The target, the nitrite reductase small subunit from Corynebacterium: MTVTTATRTFTVCRAEELEENLGAGVLLPDGTQIALFRVPTGEPDRAGRMPDSTVFAVSNIDPYSGAAVISRGIVGEVDGEPTVASPLLKQRFSLSDGHSLEDADHRLAVYPVETSGGRILVRC

The starting antibody Fv: VH: EVQLVQSGAEVKKPGASVKVSCKASGYTHTAHTLHWVRQAPGQGLEWIGGILKGLGETYYRRKFQGRVTMTADTSTSTVYMELSSLRSEDTAVYYCAREGIFVTGSSEGIGYWGQGTLVTVSS VL: DVQVTQSPSSLSASVGDRVTITCRSSQSILDDDGYNLLSWYLHKPGKAPQLLIYDASNRASGVPDRFSGSGSGTDFTLTISSLQPEDFATYYCLQRYDEIWTFGQGTKVEIK

Predicted complex (target, then binder):
């Protein structure tokens, strides 16, 4: 076997179990605490239907405070980039790559996530 | 808006390999399964396989197992499909396609398609 | 793997005709949440396939009302209530119940 890194893929839940724009805290079997966010993507069509959504997986640990609170954060958007604001200190992070919008010294860990057949798969 | 842009047409000899690229644009980050589908002249649509690009997992239809490899470059939002040991019956238009997930959480199946890449295998 | 079979393989019709195409799966594709995991696509030469119907009966965004889907379990139907000039194309069903997805062989709708 030529796999250089042992990674684990976990089926966490179905995407329909996530409420739109509300975080869900998940404790993975390896002890990693993550926050999941399902965010609508695209614009409503002429019939008002929302055509698509995207799931993001980030650390639940706020890198400024060390508290496990990101799942309670508020989803927002800056220049088309989905963000989450920490409930404690209100710093904002990109949900895509985890960078802090407030400074270059802090980053929220981002985890590989896929939505397949309506199921959410996360790798740690 | 989501767009999938594929590499240009290819002409190959039997026995060679071809690598078709599919670049996603219109969003900054998303982890959606990408599928490859082809249509040979006079034939129907044929699903080749799919890649969970963030996870590095792939699923291939059995008839392609051993000849197809799907890879992803997440830094460029590009997925590649390489088909080896080409035969004349591999002449086809190859599409990349992305699964869509409605805001209800249900999957529509394949909702976003690339423009297609013609691969011609001739002696 | 779940197989799907379309009928007919081709048909000739005139503008204004009602057209019915069937798709039969080798096993039930109704999932545990009550969704029939079958989609219908329209495909014209030189263009990418277009999603018409998902989950057996739901029209995709921008698809005209003349397209409807029905059925459950193993037997599914696409109906075009009044065929238009732009509807002459090949139609495919796709099952997505298991990890190996399967298209039907296609139904070519030709002008009479």

The site centred on the target's strands carrying Glu114, Thr115 and Arg123, with the Gly117–Gly118 turn between them, and extended to the stretch from Met50 to Phe56. The starting design lay across it mainly through its heavy-chain CDRs. Numbering is sequential along each chain; binder residues are labelled heavy or light, and all others belong to the target. Every structure and effect described was computed, without experimental confirmation. Each candidate was built on the best design so far, the reference, and compared with it.

The first candidate had aspartate in place of heavy Leu55, a CDR-H2 residue that lay against the target's Pro112, Glu114, Leu121 and Arg123. With this substitution, predicted binding fell sharply. No reliable pose emerged, but a short carboxylate would probably give up the leucine's nonpolar packing while bringing negative charge close to Glu114.

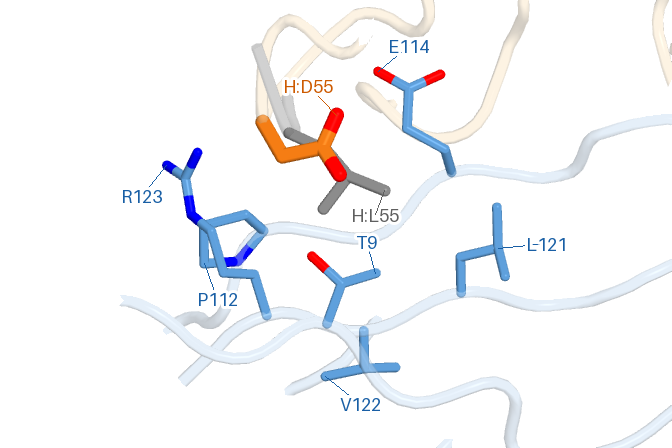
Aspartate (orange) in place of heavy Leu55 (gray), laid onto the earlier pose, with target residues including Pro112, Glu114, Leu121 and Arg123 in blue. These views use one predicted model apiece and draw its polar contacts as dashes; the text counts only contacts that most of the models share.

Next came aspartate in place of heavy Ser107, in CDR-H3, which only grazed Gly117 and Gly118. Incorporating it greatly reduced predicted affinity. The complex could not be placed with confidence; perhaps the glycine turn offered too little to repay stripping water from a charged group.

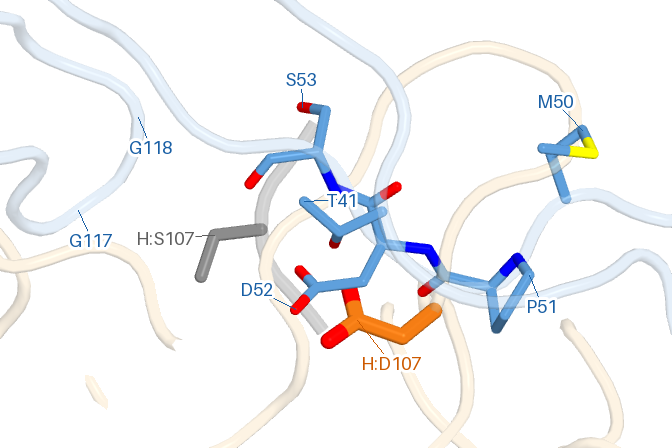
Aspartate in place of heavy Ser107, laid onto the earlier pose, with target Asp52, Gly117 and Gly118.

One candidate combined serine in place of heavy Thr30, tyrosine in place of heavy Arg98, proline in place of heavy Ile101 and aspartate in place of heavy Gly105. The threonine had no lasting contact, and the arginine formed a salt bridge with Asp52. The isoleucine paired backbones with Ser53 and rested on Thr115, while the glycine brushed Ala15, Glu16 and Arg38. The computed verdict was far worse, with no dependable pose. Losing the salt bridge or constraining CDR-H3 with proline could have contributed, but neither was isolated.

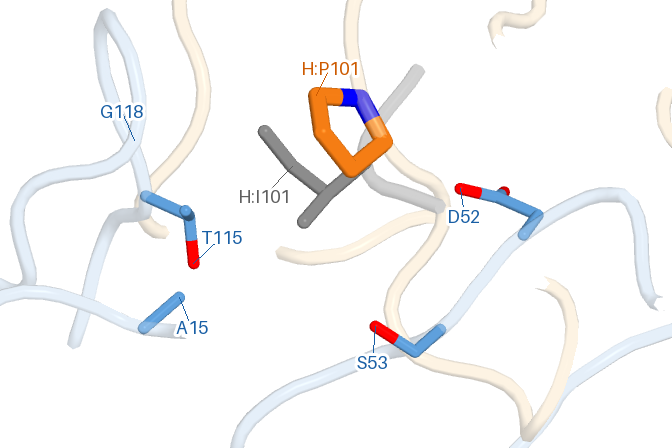
Proline in place of heavy Ile101, laid onto the earlier pose, with target Asp52, Ser53 and Thr115.

Tyrosine was then tried in place of heavy Ser107, the residue skimming the glycine turn. This variant was predicted to be a better binder and became the reference. The ring lay on Gly117 and Gly118, plausibly because glycines expose flat backbone that an aromatic face can cover and serine or aspartate cannot. Elsewhere, heavy Val103 gained a backbone hydrogen bond with Pro51.

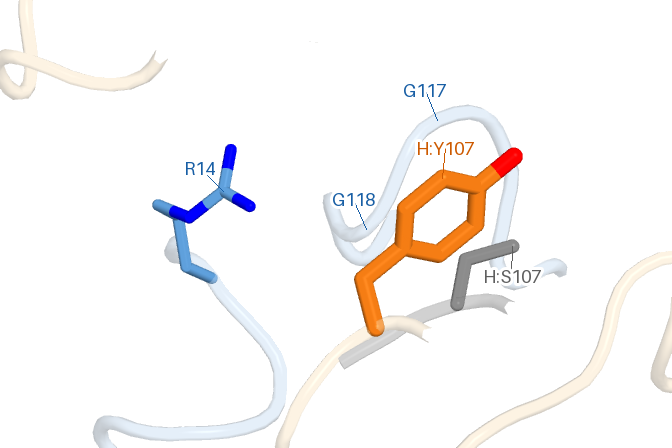
Tyrosine in place of heavy Ser107, with target Arg14, Gly117 and Gly118.

The next candidate put serine in place of heavy Ala31, arginine in place of heavy Ile51, valine in place of heavy Gly105 and glutamate in place of light Ser61. The alanine shared a backbone hydrogen bond with Thr115, the isoleucine and glycine made glancing contacts, and light Ser61 lay against Arg49. Together the substitutions greatly weakened modelled binding. Without a trustworthy pose, the cause could not be assigned.

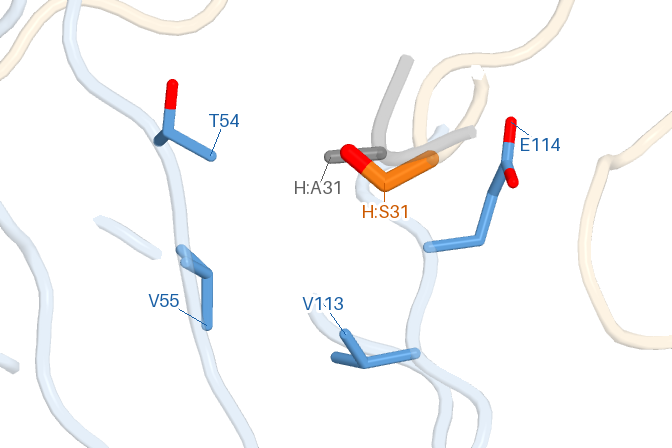
Serine in place of heavy Ala31, laid onto the earlier pose, with target Thr54, Val55, Val113 and Glu114.

Aspartate went in place of heavy Glu99, which rested on Ser116 and hydrogen-bonded to the Gly117 backbone from CDR-H3. With that change, expected binding dropped steeply, and the pose became uncertain. Since the charge was unchanged, reach was the likely problem: aspartate is one methylene shorter.

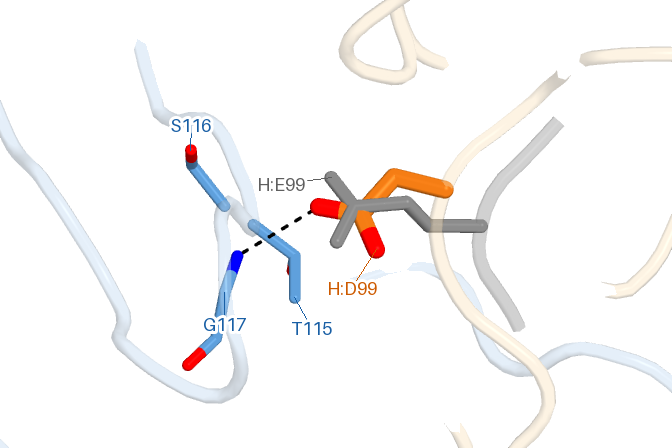
Aspartate in place of heavy Glu99, with target Thr115, Ser116 and Gly117.

Then came isoleucine in place of heavy Thr28, histidine in place of heavy Tyr107, isoleucine in place of light Asp31 and threonine in place of light Ser61. Heavy Thr28 grazed Thr54, the tyrosine covered the glycine turn, the aspartate formed salt bridges with Arg14 and Arg119, and the serine touched Arg49. Incorporating these cut predicted affinity severely, leaving no reliable pose. Removing an acid from between two arginines was a plausible cost, as was the smaller ring on the turn, but the effects could not be separated.

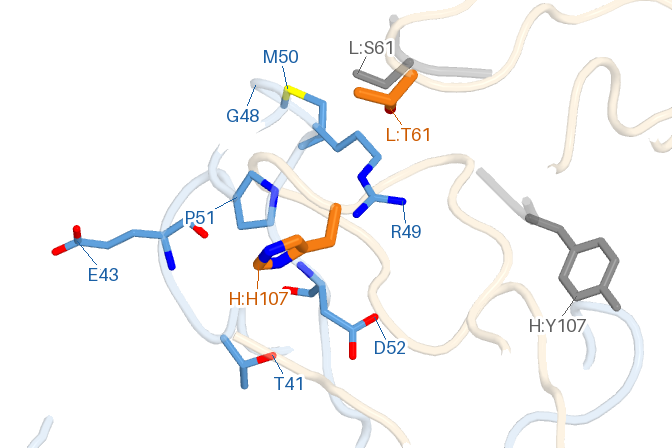
Histidine in place of heavy Tyr107 and threonine in place of light Ser61, laid onto the earlier pose, with target Arg49, Met50, Pro51 and Asp52.

Another candidate carried valine in place of heavy Thr28, phenylalanine in place of light Tyr35, arginine in place of light Leu37 and leucine in place of light Glu99. The threonine brushed Thr54, the tyrosine lay on Arg14 and hydrogen-bonded to Glu16, light Leu37 touched Gly117, and the glutamate hydrogen-bonded to Ser116. The prediction came out worse. In a shifted pose, the new arginine bonded to the Gly117 backbone, but the phenylalanine and new leucine lacked the old hydrogen bonds, possibly a poor exchange.

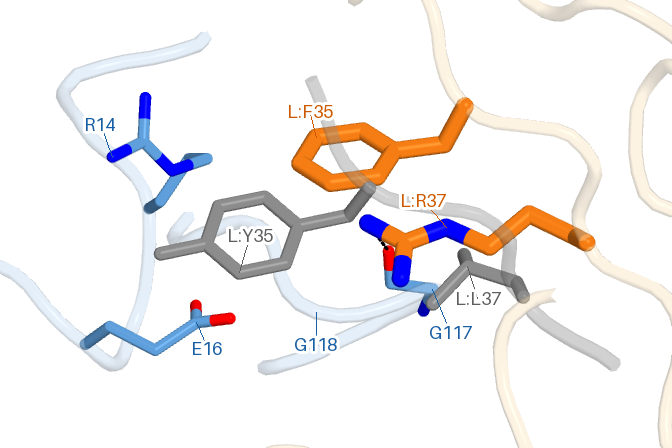
Arginine in place of light Leu37 and phenylalanine in place of light Tyr35, with target Arg14, Glu16, Gly117 and Gly118.

Serine was tried in place of heavy Leu52, which leaned on Glu114 from CDR-H2. The variant was a far better binder by prediction and became the reference, keeping heavy Tyr107. Its hydroxyl hydrogen-bonded to Glu114, and a small donor probably suited that carboxylate better than a hydrocarbon did. Contacts also changed elsewhere, with heavy Glu57 settling against Arg123, so the benefit may have depended on the surrounding residues.

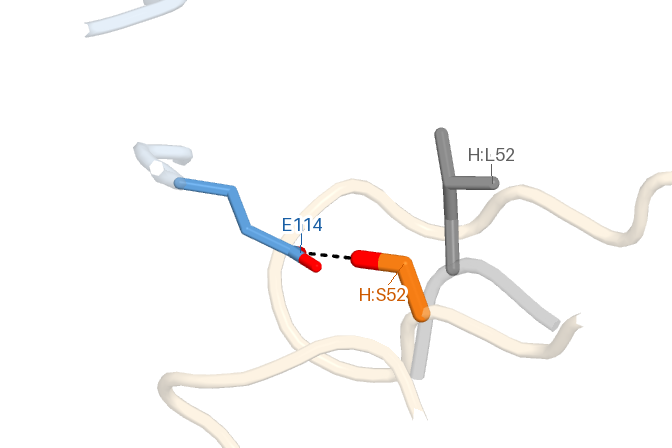
Serine in place of heavy Leu52, the old binder laid onto the new pose, with target Glu114.

The following candidate had glutamine in place of heavy Ala31, valine in place of heavy Lys53, glycine in place of heavy Ile101 and asparagine in place of heavy Val103. The alanine by now only skimmed Thr54, Val113 and Glu114, and the lysine had no lasting contact. The isoleucine lay on Ala15 and Thr115 and paired backbones with Ser53, while heavy Val103 touched Arg38, Pro40 and Pro51. Their joint effect was to strengthen modelled binding, and all four entered the reference.

The pose shifted. The glutamine lay against Thr54 and Val55 and hydrogen-bonded to the backbones of Val55 and Thr115, and the asparagine bonded to those of Met50 and Pro51 while resting on Asp52. The glycine merely brushed Asp52, and the new valine found no steady partner. Amides suit exposed backbone, which may have outweighed the isoleucine's lost contacts, though no single substitution could be credited.

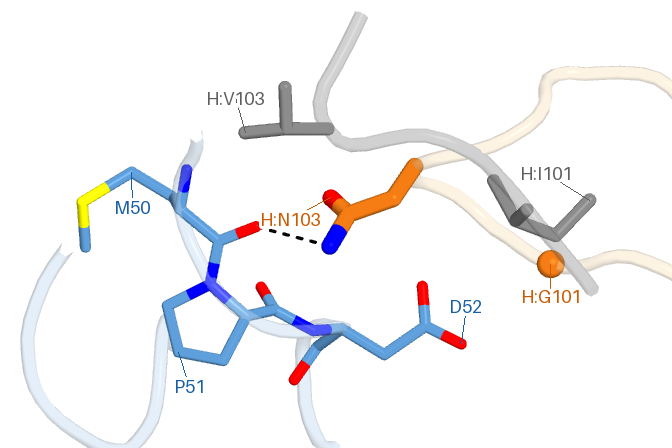
Asparagine in place of heavy Val103 and glycine in place of heavy Ile101, the old binder laid onto the new pose, with target Met50, Pro51 and Asp52.

Next were valine in place of heavy Gln31, serine in place of heavy His32, and glutamine in place of both light Tyr35 and light Arg96. Heavy Gln31 engaged Thr54, Val55 and Thr115; the histidine hydrogen-bonded to the Thr115 backbone, the tyrosine to Glu16 and the arginine to Ser116. With these applied, predicted binding went down sharply. The valine kept only the backbone bond to Thr115, and the other three made glancing contacts at most. Shortening several polar side chains at once probably left their partners out of reach.

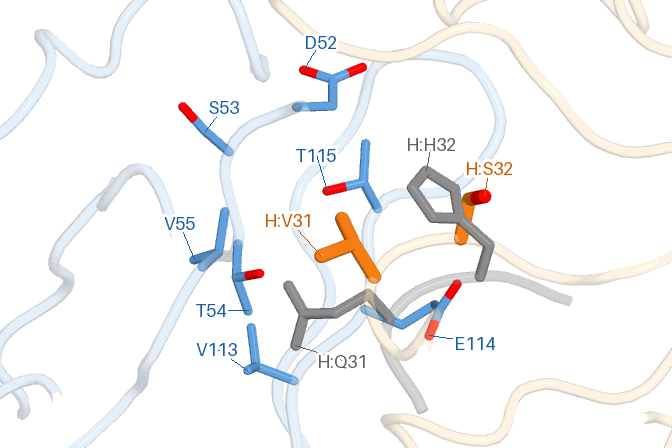
Valine in place of heavy Gln31 and serine in place of heavy His32, with target Thr54, Val55, Glu114 and Thr115.

A further candidate put asparagine in place of heavy Ser52, glutamate in place of heavy Leu55, histidine in place of heavy Arg98 and serine in place of light Arg96. The old residues had, respectively, bonded to Glu114, covered the patch around Pro112 and Leu121, bridged to Asp52 and bonded to Ser116. Incorporating the set greatly lowered computed affinity. The pose moved, and the glutamate gained a salt bridge with Arg123 but kept only Pro112 of the leucine's packing partners. The asparagine touched Glu114 without a hydrogen bond, the histidine lost Asp52, and the new serine's backbone bonded to Arg119. The new bonds apparently did not repay the losses.

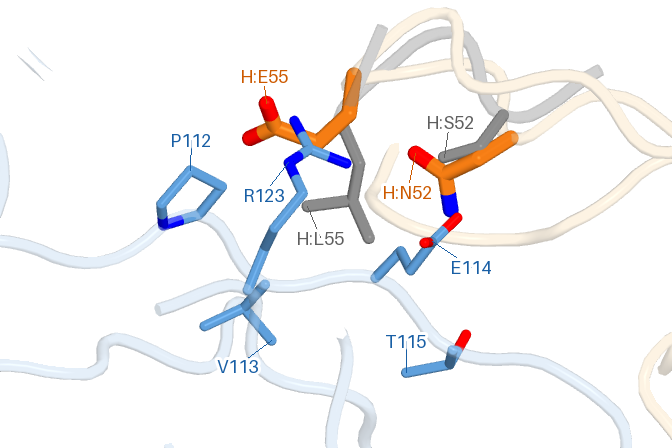
Glutamate in place of heavy Leu55 and asparagine in place of heavy Ser52, the old binder laid onto the new pose, with target Pro112, Glu114 and Arg123.

Isoleucine went in place of heavy His29, a CDR-H1 residue with no persistent target contact in the reference. The computed verdict was no real difference, so the histidine stayed. The isoleucine did not engage the target either, which probably explained the tolerance.

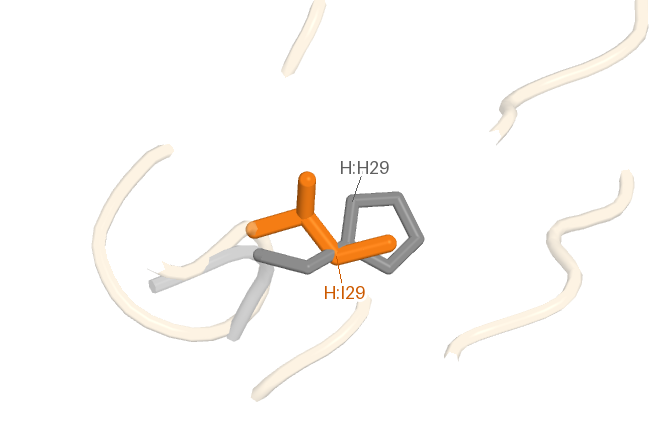
Isoleucine in place of heavy His29, with no target residue close enough to be drawn.

Alanine was tried in place of heavy Tyr112, in CDR-H3, which had touched Asp52 at the start but no longer held a steady contact. This variant was predicted to be a worse binder than the reference. The alanine made no lasting contact either, so direct interactions did not explain it. Heavy Asn103 lost its bond to Met50 and light Arg96 its bond to Ser116, suggesting that the ring supported the binding loops.

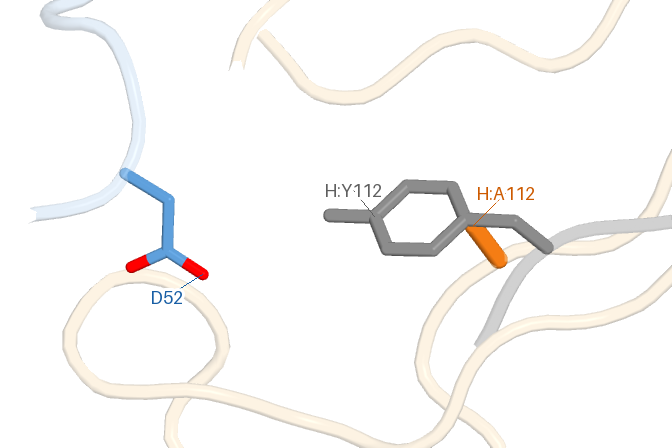
Alanine in place of heavy Tyr112, with target Asp52.

Another candidate combined alanine in place of heavy Thr33, leucine in place of heavy Ser52, serine in place of heavy Glu108 and asparagine in place of light Arg96. The first two old residues hydrogen-bonded to Glu114, the glutamate lay on Gly117, and the arginine bonded to Ser116. Together they left modelled binding about as it was, and none was kept. Those side-chain hydrogen bonds disappeared, but the backbones of heavy Val53, Gly54 and Leu55 gained bonds to Glu114, and the alanine paired backbones with Thr115. That compensation may be why leucine was tolerated here although serine had earlier far outperformed it.

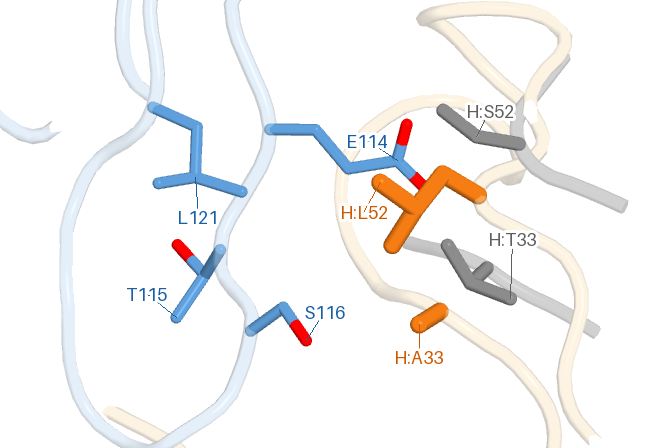
Alanine in place of heavy Thr33 and leucine in place of heavy Ser52, with target Glu114, Thr115, Ser116 and Leu121.

Glutamate went in place of light Asp33, which formed a salt bridge with Arg119 from CDR-L1. With this substitution, expected binding stayed roughly flat, and the reference was unchanged. The bridge persisted, presumably because the flexible arginine could accommodate either length of acid.

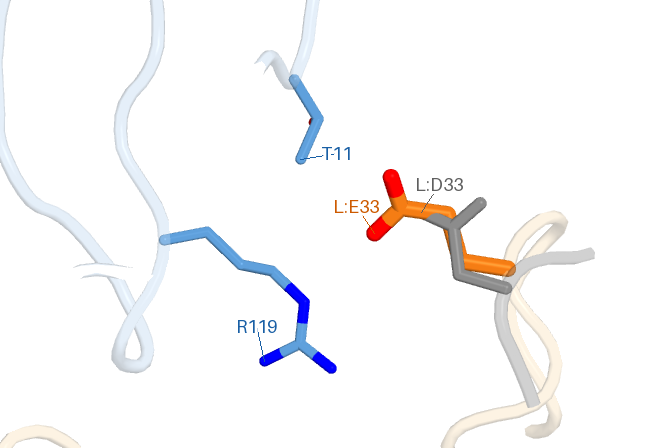
Glutamate in place of light Asp33, the old binder laid onto the new pose, with target Thr11 and Arg119.

Glutamine was tried in place of light Glu99, a CDR-L3 residue that hydrogen-bonded to Ser116 but sat near the like charge of Glu114. Incorporating it made little difference to predicted affinity, and it was not kept. The glutamine only grazed Ser116, and light Arg96 also lost its bond there, so relief from repulsion may have been offset by lost hydrogen bonds.

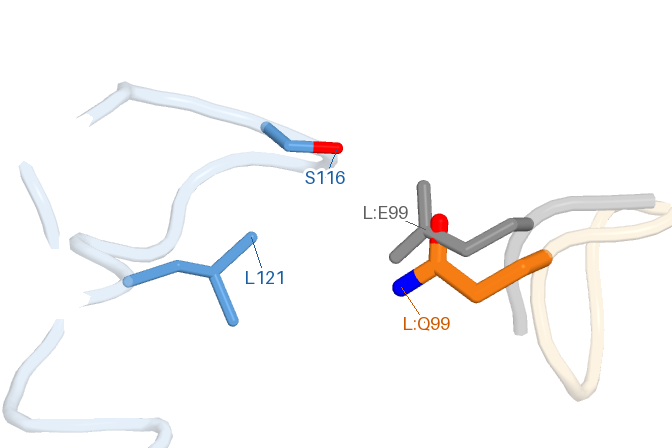
Glutamine in place of light Glu99, with target Ser116 and Leu121.

The best design overall carried heavy Gln31, Ser52, Val53, Gly101, Asn103 and Tyr107, with the light chain unchanged. Its interface was modelled with confidence, and it was predicted to bind far better than the start.

Its sequence: VH: EVQLVQSGAEVKKPGASVKVSCKASGYTHTQHTLHWVRQAPGQGLEWIGGISVGLGETYYRRKFQGRVTMTADTSTSTVYMELSSLRSEDTAVYYCAREGGFNTGSYEGIGYWGQGTLVTVSS VL: DVQVTQSPSSLSASVGDRVTITCRSSQSILDDDGYNLLSWYLHKPGKAPQLLIYDASNRASGVPDRFSGSGSGTDFTLTISSLQPEDFATYYCLQRYDEIWTFGQGTKVEIK

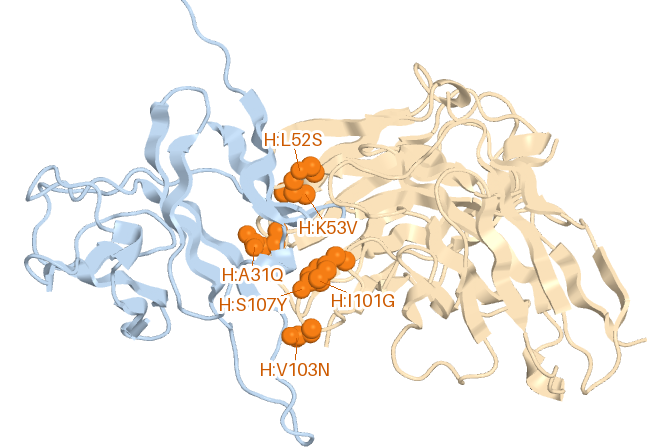
The whole final complex, with the target pale blue, the binder pale orange and the side chains that differ from the start as orange spheres.

Against this target, the predictions most clearly favored a small hydrogen-bond donor at heavy position 52 facing Glu114, a nonpolar side chain at heavy 55 over Pro112 and Leu121, a full-length glutamate at heavy 99 reaching the Gly117 backbone, and tyrosine at heavy 107 on the glycine turn. They also favored keeping heavy Tyr112, probably as support. On the weaker evidence of combined substitutions, they favored amides at heavy 31 and 103 for exposed target backbone, arginine at heavy 98 for Asp52, an acid at light 31 for Arg119, and tyrosine at light 35 for Arg14 and Glu16. Heavy 29, light 33 and light 99 tolerated the single substitutions tried. What the predictions disfavored was an acid at heavy 55 or 107, a shorter acid at heavy 99, and trimming polar side chains without replacing their hydrogen bonds.